User: How can a small helical protein grip a site where aromatic and aliphatic side chains lie among positively charged loops? The target is chloroplastic FAD synthetase 1 (RIBF1) from Arabidopsis thaliana.

Target: AEGLSPVAGGIVALGKFDALHIGHRELAIQAARIGTPYLLSFVGLAEVLGWKPRAPIVAKCDRKRVLSSWASYCGNIAPVEFEIEFASVRHLNPQQFVEKLSRELRVCGVVAGENYRFGYRASGDASELVRLCKDFGISAYIINSVMDKNQVSVNTEEEDSKSKERGQVSSTRVRHALAAGDVRYVTELLGRPHRVISRTRTQDLTSKRGRISLQTSSLLNLPPGNGVYKACSLIVGDKHPISCKVIVDTSNLYIETEEERFHNSDESQEFQLLGIEFG

Starting minibinder: SPELRDLVQEYMELAEELRKLAKETGDELLKQAAEKISEAIDLLTRAYEIDSGDWELLDLVFEAMQLLDEAKRLIEQAVKT

Predicted structure:
Amino acid sequence: AEGLSPVAGGIVALGKFDALHIGHRELAIQAARIGTPYLLSFVGLAEVLGWKPRAPIVAKCDRKRVLSSWASYCGNIAPVEFEIEFASVRHLNPQQFVEKLSRELRVCGVVAGENYRFGYRASGDASELVRLCKDFGISAYIINSVMDKNQVSVNTEEEDSKSKERGQVSSTRVRHALAAGDVRYVTELLGRPHRVISRTRTQDLTSKRGRISLQTSSLLNLPPGNGVYKACSLIVGDKHPISCKVIVDTSNLYIETEEERFHNSDESQEFQLLGIEFG
Amino acid sequence: SPELRDLVQEYMELAEELRKLAKETGDELLKQAAEKISEAIDLLTRAYEIDSGDWELLDLVFEAMQLLDEAKRLIEQAVKT
């Protein structure tokens, strides 16, 4: 194509990058060892299915921060996310998809997990990806699944084989850990504290007795389950994090700090983004 | 657009009603329809819970819709008798 592909000459990691967990980070690390790292994400699946999208694990506006934090693992090159509308590729068979990577996007290589599926009817697997990439002159690297070492093992030999299967880091495991309120385990799966983003009215940032009340409907991504979280951080703009306690219930999220005043951004904007880190 | 969870709940309720009617009437077609709806629900639930790529999720949904179409035909056939 005559227009420059944003990923031309790069090494793209393939997968579903909803959580940006440590398994996703490993794909980015491996891509960075080979060349310029990108994550290739599909968007718009919910629209294809006619469904309301589920709450994301990582707020869209927060994804760049997370990827930037991976620079230290990636040879000081933060991976860049490139999005493709799923509707534009959903009908491609595996060969047609690899052809698109080679001829349209002009990537030099791909990195994928061992369980990766692609192409129409999910008919392509990791070994087909390698074969097709060779045919189209693209390097392909298959990466072993990242195991969650924090799983409690039952001390039996039979449990060793089951714990290997159950030990894979996954977005489903992150969602379950969040629902259970196990924010320490979420931190281990993500390789970072979970950050929830709220689109907050500027007037609601005025604290009385060090307490801010937010509606859960203002959150841009998935909070942990109902509970009390004592070791949290509040992030307002680019200021230093403020230690806080967070109480999550079904309809509200309450933030309590020892500071009675927040140095609010006295902007003309009616809304501001507020970050809440759990753990 | 409906949430998948709400849609799954509606189909669960339909399958349960079909099982009840099949037991009361002895109608094998209604029993088969309920089984196909239950299978579709399993596929949709897996699609919602799994870390699979977008193509894999779409394929599971297509399979579920085929099962629901089969169930519809079975119900229609049962009503004609």

Reply: It has to cover greasy surface while satisfying nearby charges and backbone groups. Here the binder's third helix sets Trp55 among the target's Phe42, Phe86, Phe97 and Phe118, while binder Asp54 and Asp59 pair with target Lys16 and Arg121. All structures and outcomes are computed rather than measured, so they may be mistaken.

User: Call the best binder so far the template. My claim for the first trial is that glycine in place of Ser52, with threonine in place of Asp59, improves it. Agree or disagree?

Reply: Disagree; it is predicted to bind worse. Threonine still touches target Arg121 but cannot keep aspartate's salt bridge, and a new bridge from binder Glu63 apparently fails to compensate. Binder position 52 only grazes target Lys16 either way. Neither mutation is kept.

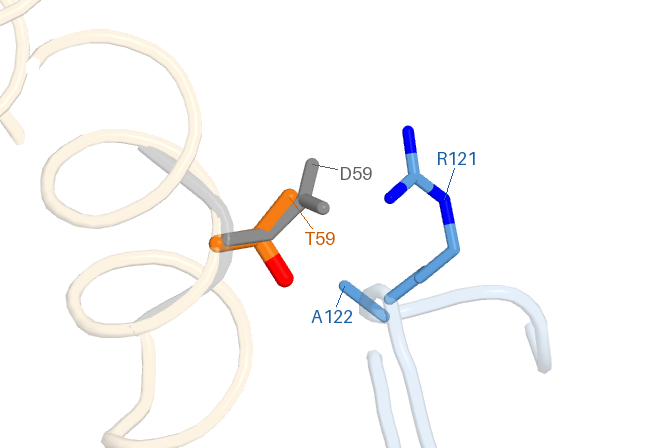
Threonine in place of Asp59 beside target Arg121 and Ala122, with the old side chain gray, the new one orange and target residues blue. Each close-up shows one of several predicted models, with close polar atoms joined by dashes; the discussion ignores those that don't recur across predictions.

User: Does glycine in place of Ser52, with leucine in place of Phe62, leave affinity intact?

Reply: Predicted affinity actually increases slightly. On the third helix, Phe62 brushes target Arg90, whereas leucine brushes target Tyr120 and Arg121. Binder Asp54 also settles against target Lys16. Neither mutation can be credited alone, and both enter the template.

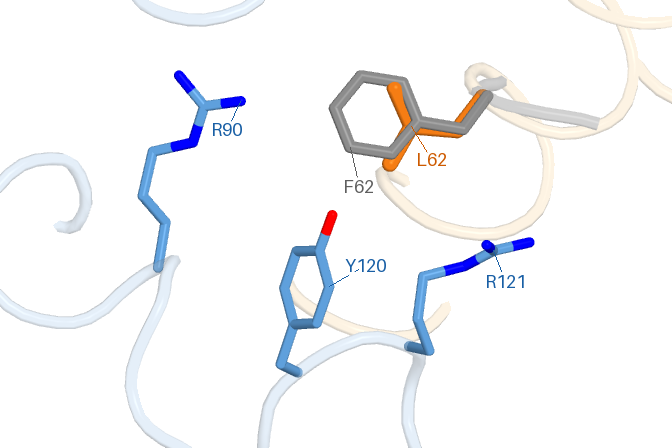
Leucine in place of Phe62, with target Arg90, Tyr120 and Arg121.

User: Does isoleucine in place of Val61, with phenylalanine in place of Leu62, disrupt association?

Reply: Yes, modelled association weakens. Isoleucine meets target Leu49 and Trp51 just as valine does, so its extra carbon finds no new partner, while phenylalanine loses leucine's light contacts. The template stands.

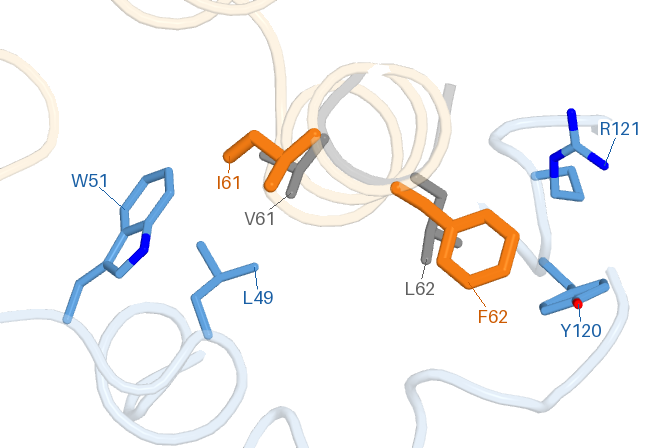
Isoleucine in place of Val61 and phenylalanine in place of Leu62, with target Leu49, Trp51, Tyr120 and Arg121.

User: Identify the impact of tyrosine in place of Arg5, with phenylalanine in place of Leu62.

Reply: Predicted binding strength decreases, so both are dropped. Position 5, in the binder's first helix, makes no lasting target contact with either side chain. Phenylalanine reaches target Arg121, but binder Ser1 and Asp54 lose their packing against target Trp51 and Lys16, respectively, which may outweigh that.

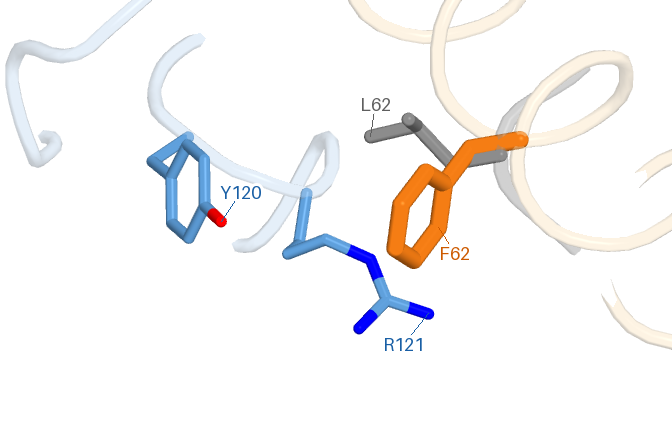
Phenylalanine in place of Leu62, with target Tyr120 and Arg121.

User: Does tryptophan in place of Leu58, with phenylalanine in place of Leu62, hurt binding?

Reply: Yes, it is predicted to hurt. From the third helix, tryptophan keeps leucine's contacts with target Phe86 and Arg90 and adds Leu45, Val48 and Leu49. However, binder Trp55 loses its hydrogen bond to the target's Arg90 backbone, and Phe62 finds no stable partner. The larger ring may crowd its neighbours. The template is unchanged.

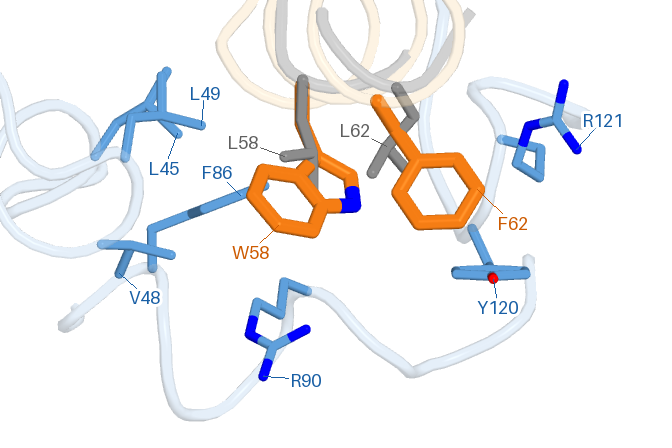
Tryptophan in place of Leu58 and phenylalanine in place of Leu62, with target Leu45, Val48, Leu49, Phe86 and Arg90.

User: Categorise glutamate in place of Asp51, with phenylalanine in place of Leu62: affinity-enhancing, reducing or neutral?

Reply: Slightly affinity-reducing in the prediction, and not kept. The binder's loop aspartate hydrogen-bonds to the backbone of target Ser171 and Thr172. The longer glutamate loses Thr172 and lies near target Asp18, where like charges probably repel. Phenylalanine rests on target Arg121.

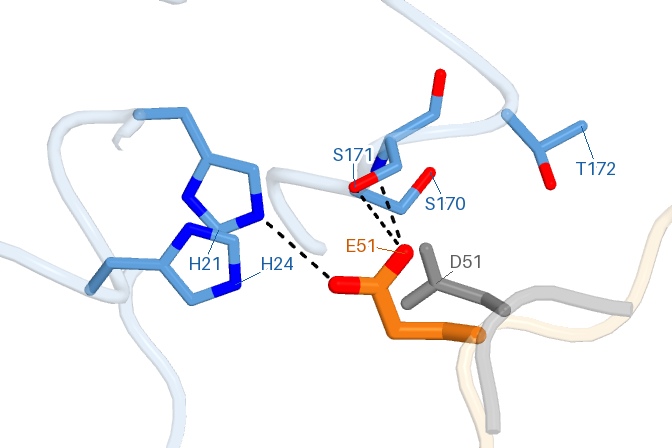
Glutamate in place of Asp51, with target Ser170, Ser171 and Thr172.

User: Claim: methionine in place of Leu58, with phenylalanine in place of Leu62, beats the template. Agree or disagree?

Reply: Disagree; predicted binding is slightly worse, so the template stays. Methionine adds target Leu49 to leucine's partners and phenylalanine leans on target Arg121, so the contacts don't explain the decline. Every trial restoring Phe62 has lost ground, which suggests that it shares the blame.

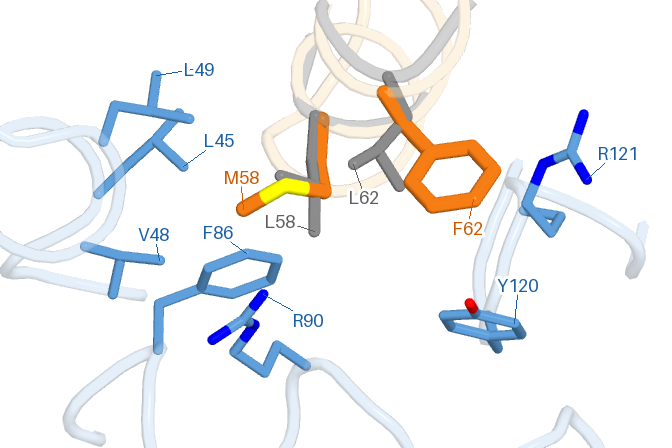
Methionine in place of Leu58 and phenylalanine in place of Leu62, with target Leu49, Phe86, Arg90 and Arg121.

User: Is affinity intact with arginine in place of Ser1, threonine in place of Gly53 and glutamate in place of Gln66?

Reply: More than intact: predicted affinity increases. At the binder's tip, arginine gives up serine's contact with target Lys52 but forms a salt bridge with target Glu47. Where the loop glycine only skims target Lys16, threonine lies against target Tyr116 and hydrogen-bonds to the Arg117 backbone. On the third helix, glutamate turns an idle position into a salt bridge with target Arg121. Any of these polar pairings could contribute, and all three mutations join the template.

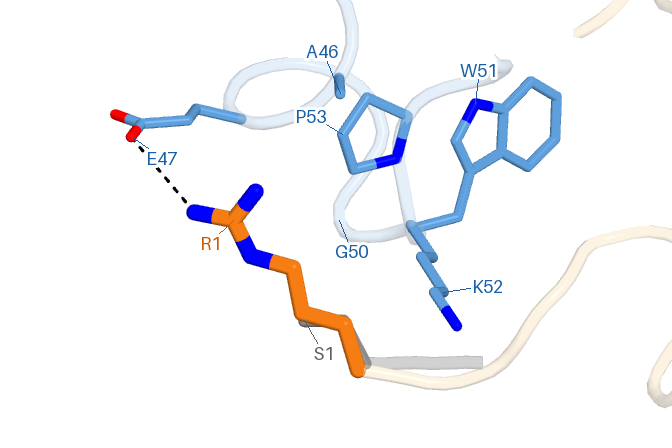
Arginine in place of Ser1, with target Glu47, Gly50, Trp51 and Lys52.

User: Does methionine in place of Leu62 disrupt association?

Reply: No, computed association is essentially unaffected. Leucine now rests on target Arg121, and methionine also reaches Tyr120. Losses elsewhere, including binder Trp55's hydrogen bond to target Arg90, may cancel that gain. The template keeps leucine.

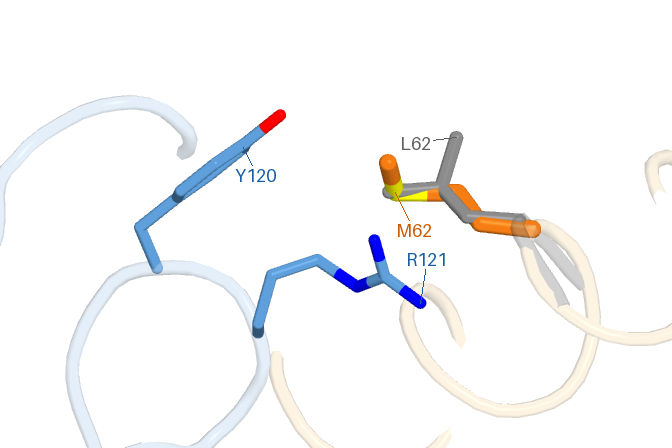
Methionine in place of Leu62, with target Tyr120 and Arg121.

User: Identify the impact of lysine in place of Met12, isoleucine in place of Leu57 and methionine in place of Leu62.

Reply: Predicted binding strength increases, and all three are carried forward. On the third helix, isoleucine keeps target Leu45 and trades Leu49 for Lys16. Methionine again spans target Tyr120 and Arg121, while position 12, in the first helix, stays off the interface. Since Met62 alone is neutral, the gain probably involves isoleucine's branched shape, an indirect effect of Lys12, or the combination.

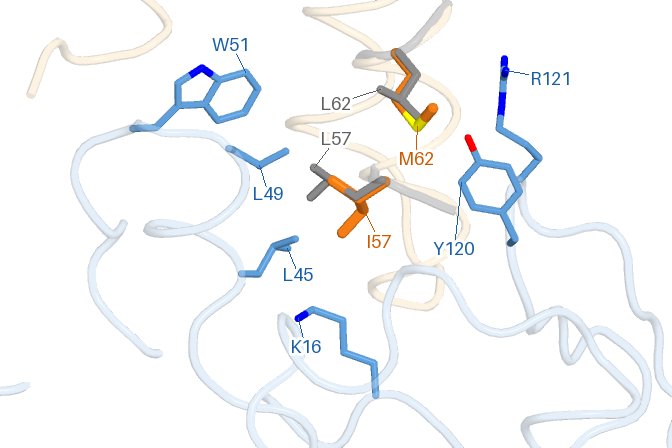
Isoleucine in place of Leu57 and methionine in place of Leu62, with target Lys16, Leu45, Leu49, Tyr120 and Arg121.

User: Do glutamate in place of Tyr48, glutamine in place of Asp51 and histidine in place of Trp55 hurt binding?

Reply: Yes, predicted binding is far worse, and none is kept. The binder can no longer be placed reliably, so its new contacts are unknown. In the template, Tyr48 on the second helix lies against target Arg54, Asp51 hydrogen-bonds to target Ser171, and Trp55 fills the phenylalanine-lined pocket. A smaller, more polar histidine would plausibly fill it poorly, but this trial cannot separate the three losses.

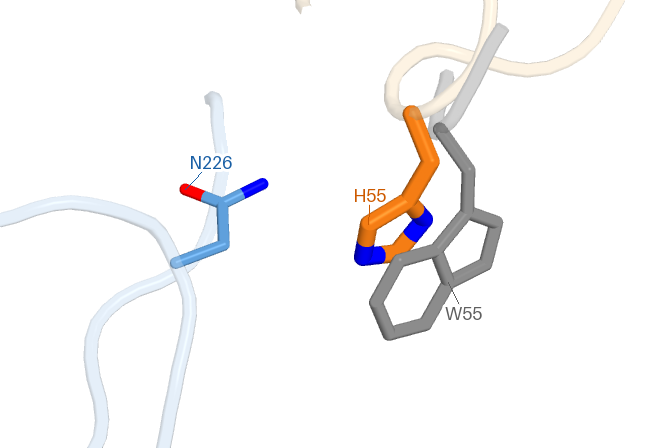
Histidine in place of Trp55, with the old binder laid onto the new pose and target Asn226 drawn.

User: Categorise arginine in place of Gln32, leucine in place of Lys36 and alanine in place of Arg46.

Reply: Affinity-neutral, as modelled. These second-helix positions hold no steady contact with the target before or after, which probably explains their tolerance. The template stands.

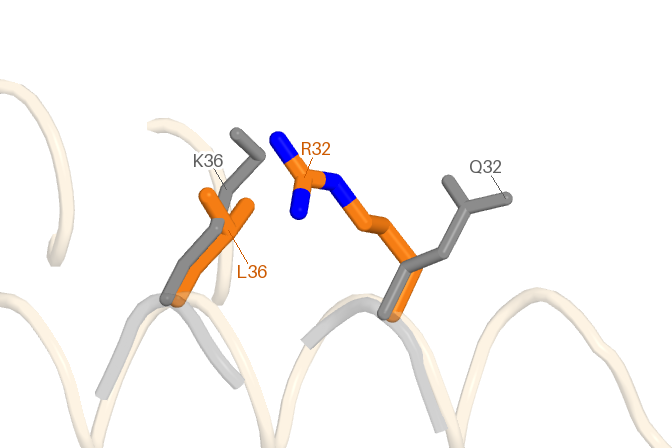
Arginine in place of Gln32 and leucine in place of Lys36, with no target residue close enough to draw.

User: Claim: arginine in place of Glu10, with lysine in place of Leu29, makes a better binder. Agree or disagree?

Reply: Disagree; expected binding is about equal. On the first and second helices, neither the old nor the new side chains engage the target. Neither mutation is adopted.

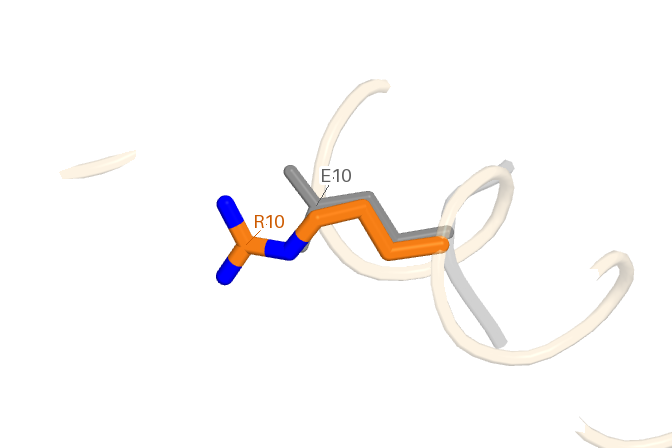
Arginine in place of Glu10, with no target residue near enough to show.

User: Does glutamine in place of Arg46 leave affinity intact?

Reply: Yes, predicted affinity is intact. Neither residue has a regular target partner, so removing the charge appears to cost little. The template retains arginine.

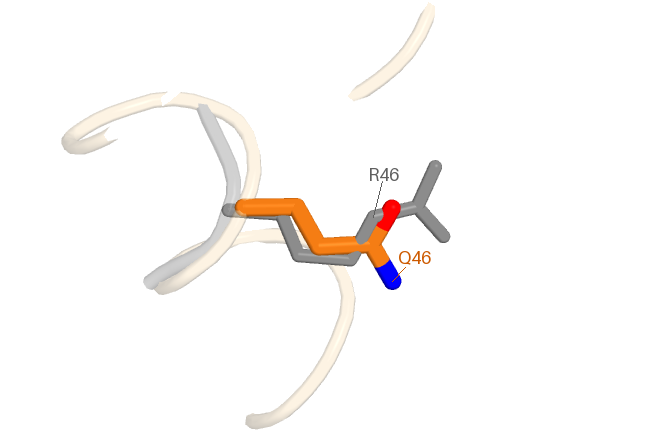
Glutamine in place of Arg46, with no target residue within drawing range.

User: Does arginine in place of Glu10, on its own, disrupt association?

Reply: No, modelled association is about the same. Neither side chain holds on to the target, so the charge reversal seems to matter little. The template keeps glutamate.

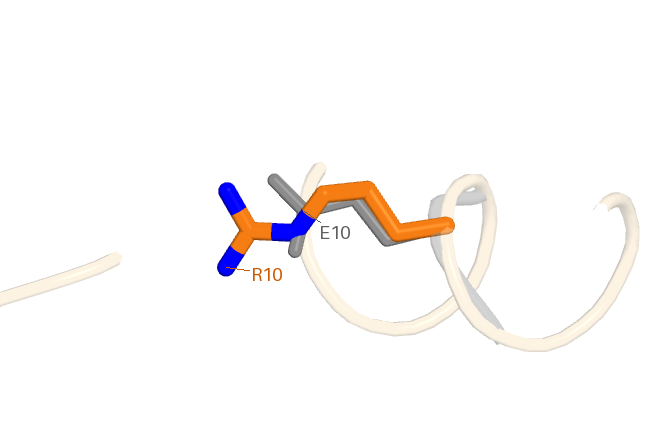
Arginine in place of Glu10, with no target residue close enough to appear.

User: Which design is best overall, and what does this target want?

Reply: The template from the tenth trial is best, with a confidently modelled interface and far better predicted binding than the start. It carries Arg1, Lys12, Gly52, Thr53, Ile57, Met62 and Glu66.

Its sequence: RPELRDLVQEYKELAEELRKLAKETGDELLKQAAEKISEAIDLLTRAYEIDGTDWEILDLVMEAMELLDEAKRLIEQAVKT

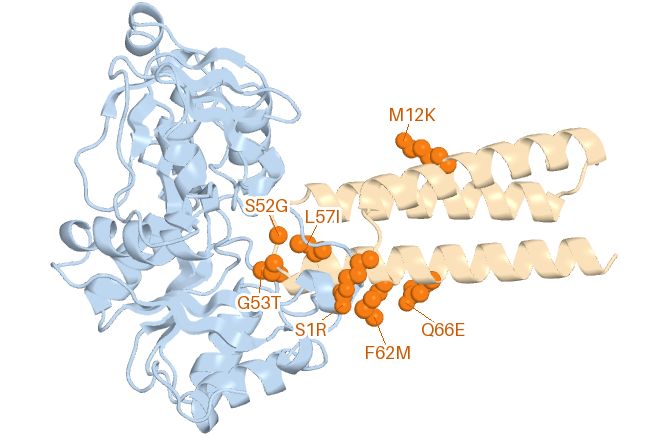
The whole final complex, with the target pale blue, the binder pale orange and side chains that differ from the start as orange spheres.

The predictions favor a hydrophobic face on the binder's third helix: tryptophan at 55 for the aromatic pocket, supported by medium-sized side chains in Ile57, Leu58, Val61 and methionine or leucine at 62. Around that face they favor matched charges, with binder Asp54 meeting target Lys16, binder Asp59 and Glu66 meeting target Arg121, and binder Arg1 near target Glu47. The binder's short polar Asp51 and Thr53 suit the target's exposed backbone, and its Tyr48 covers target Arg54.

They disfavor variants with bulkier residues at 58 or 61, phenylalanine at 62, a longer acid at 51 or no charge at 59, although each of these is seen only alongside other mutations. The largest predicted loss comes from replacing Tyr48, Asp51 and Trp55 together, while mutations confined to positions off the interface make little difference.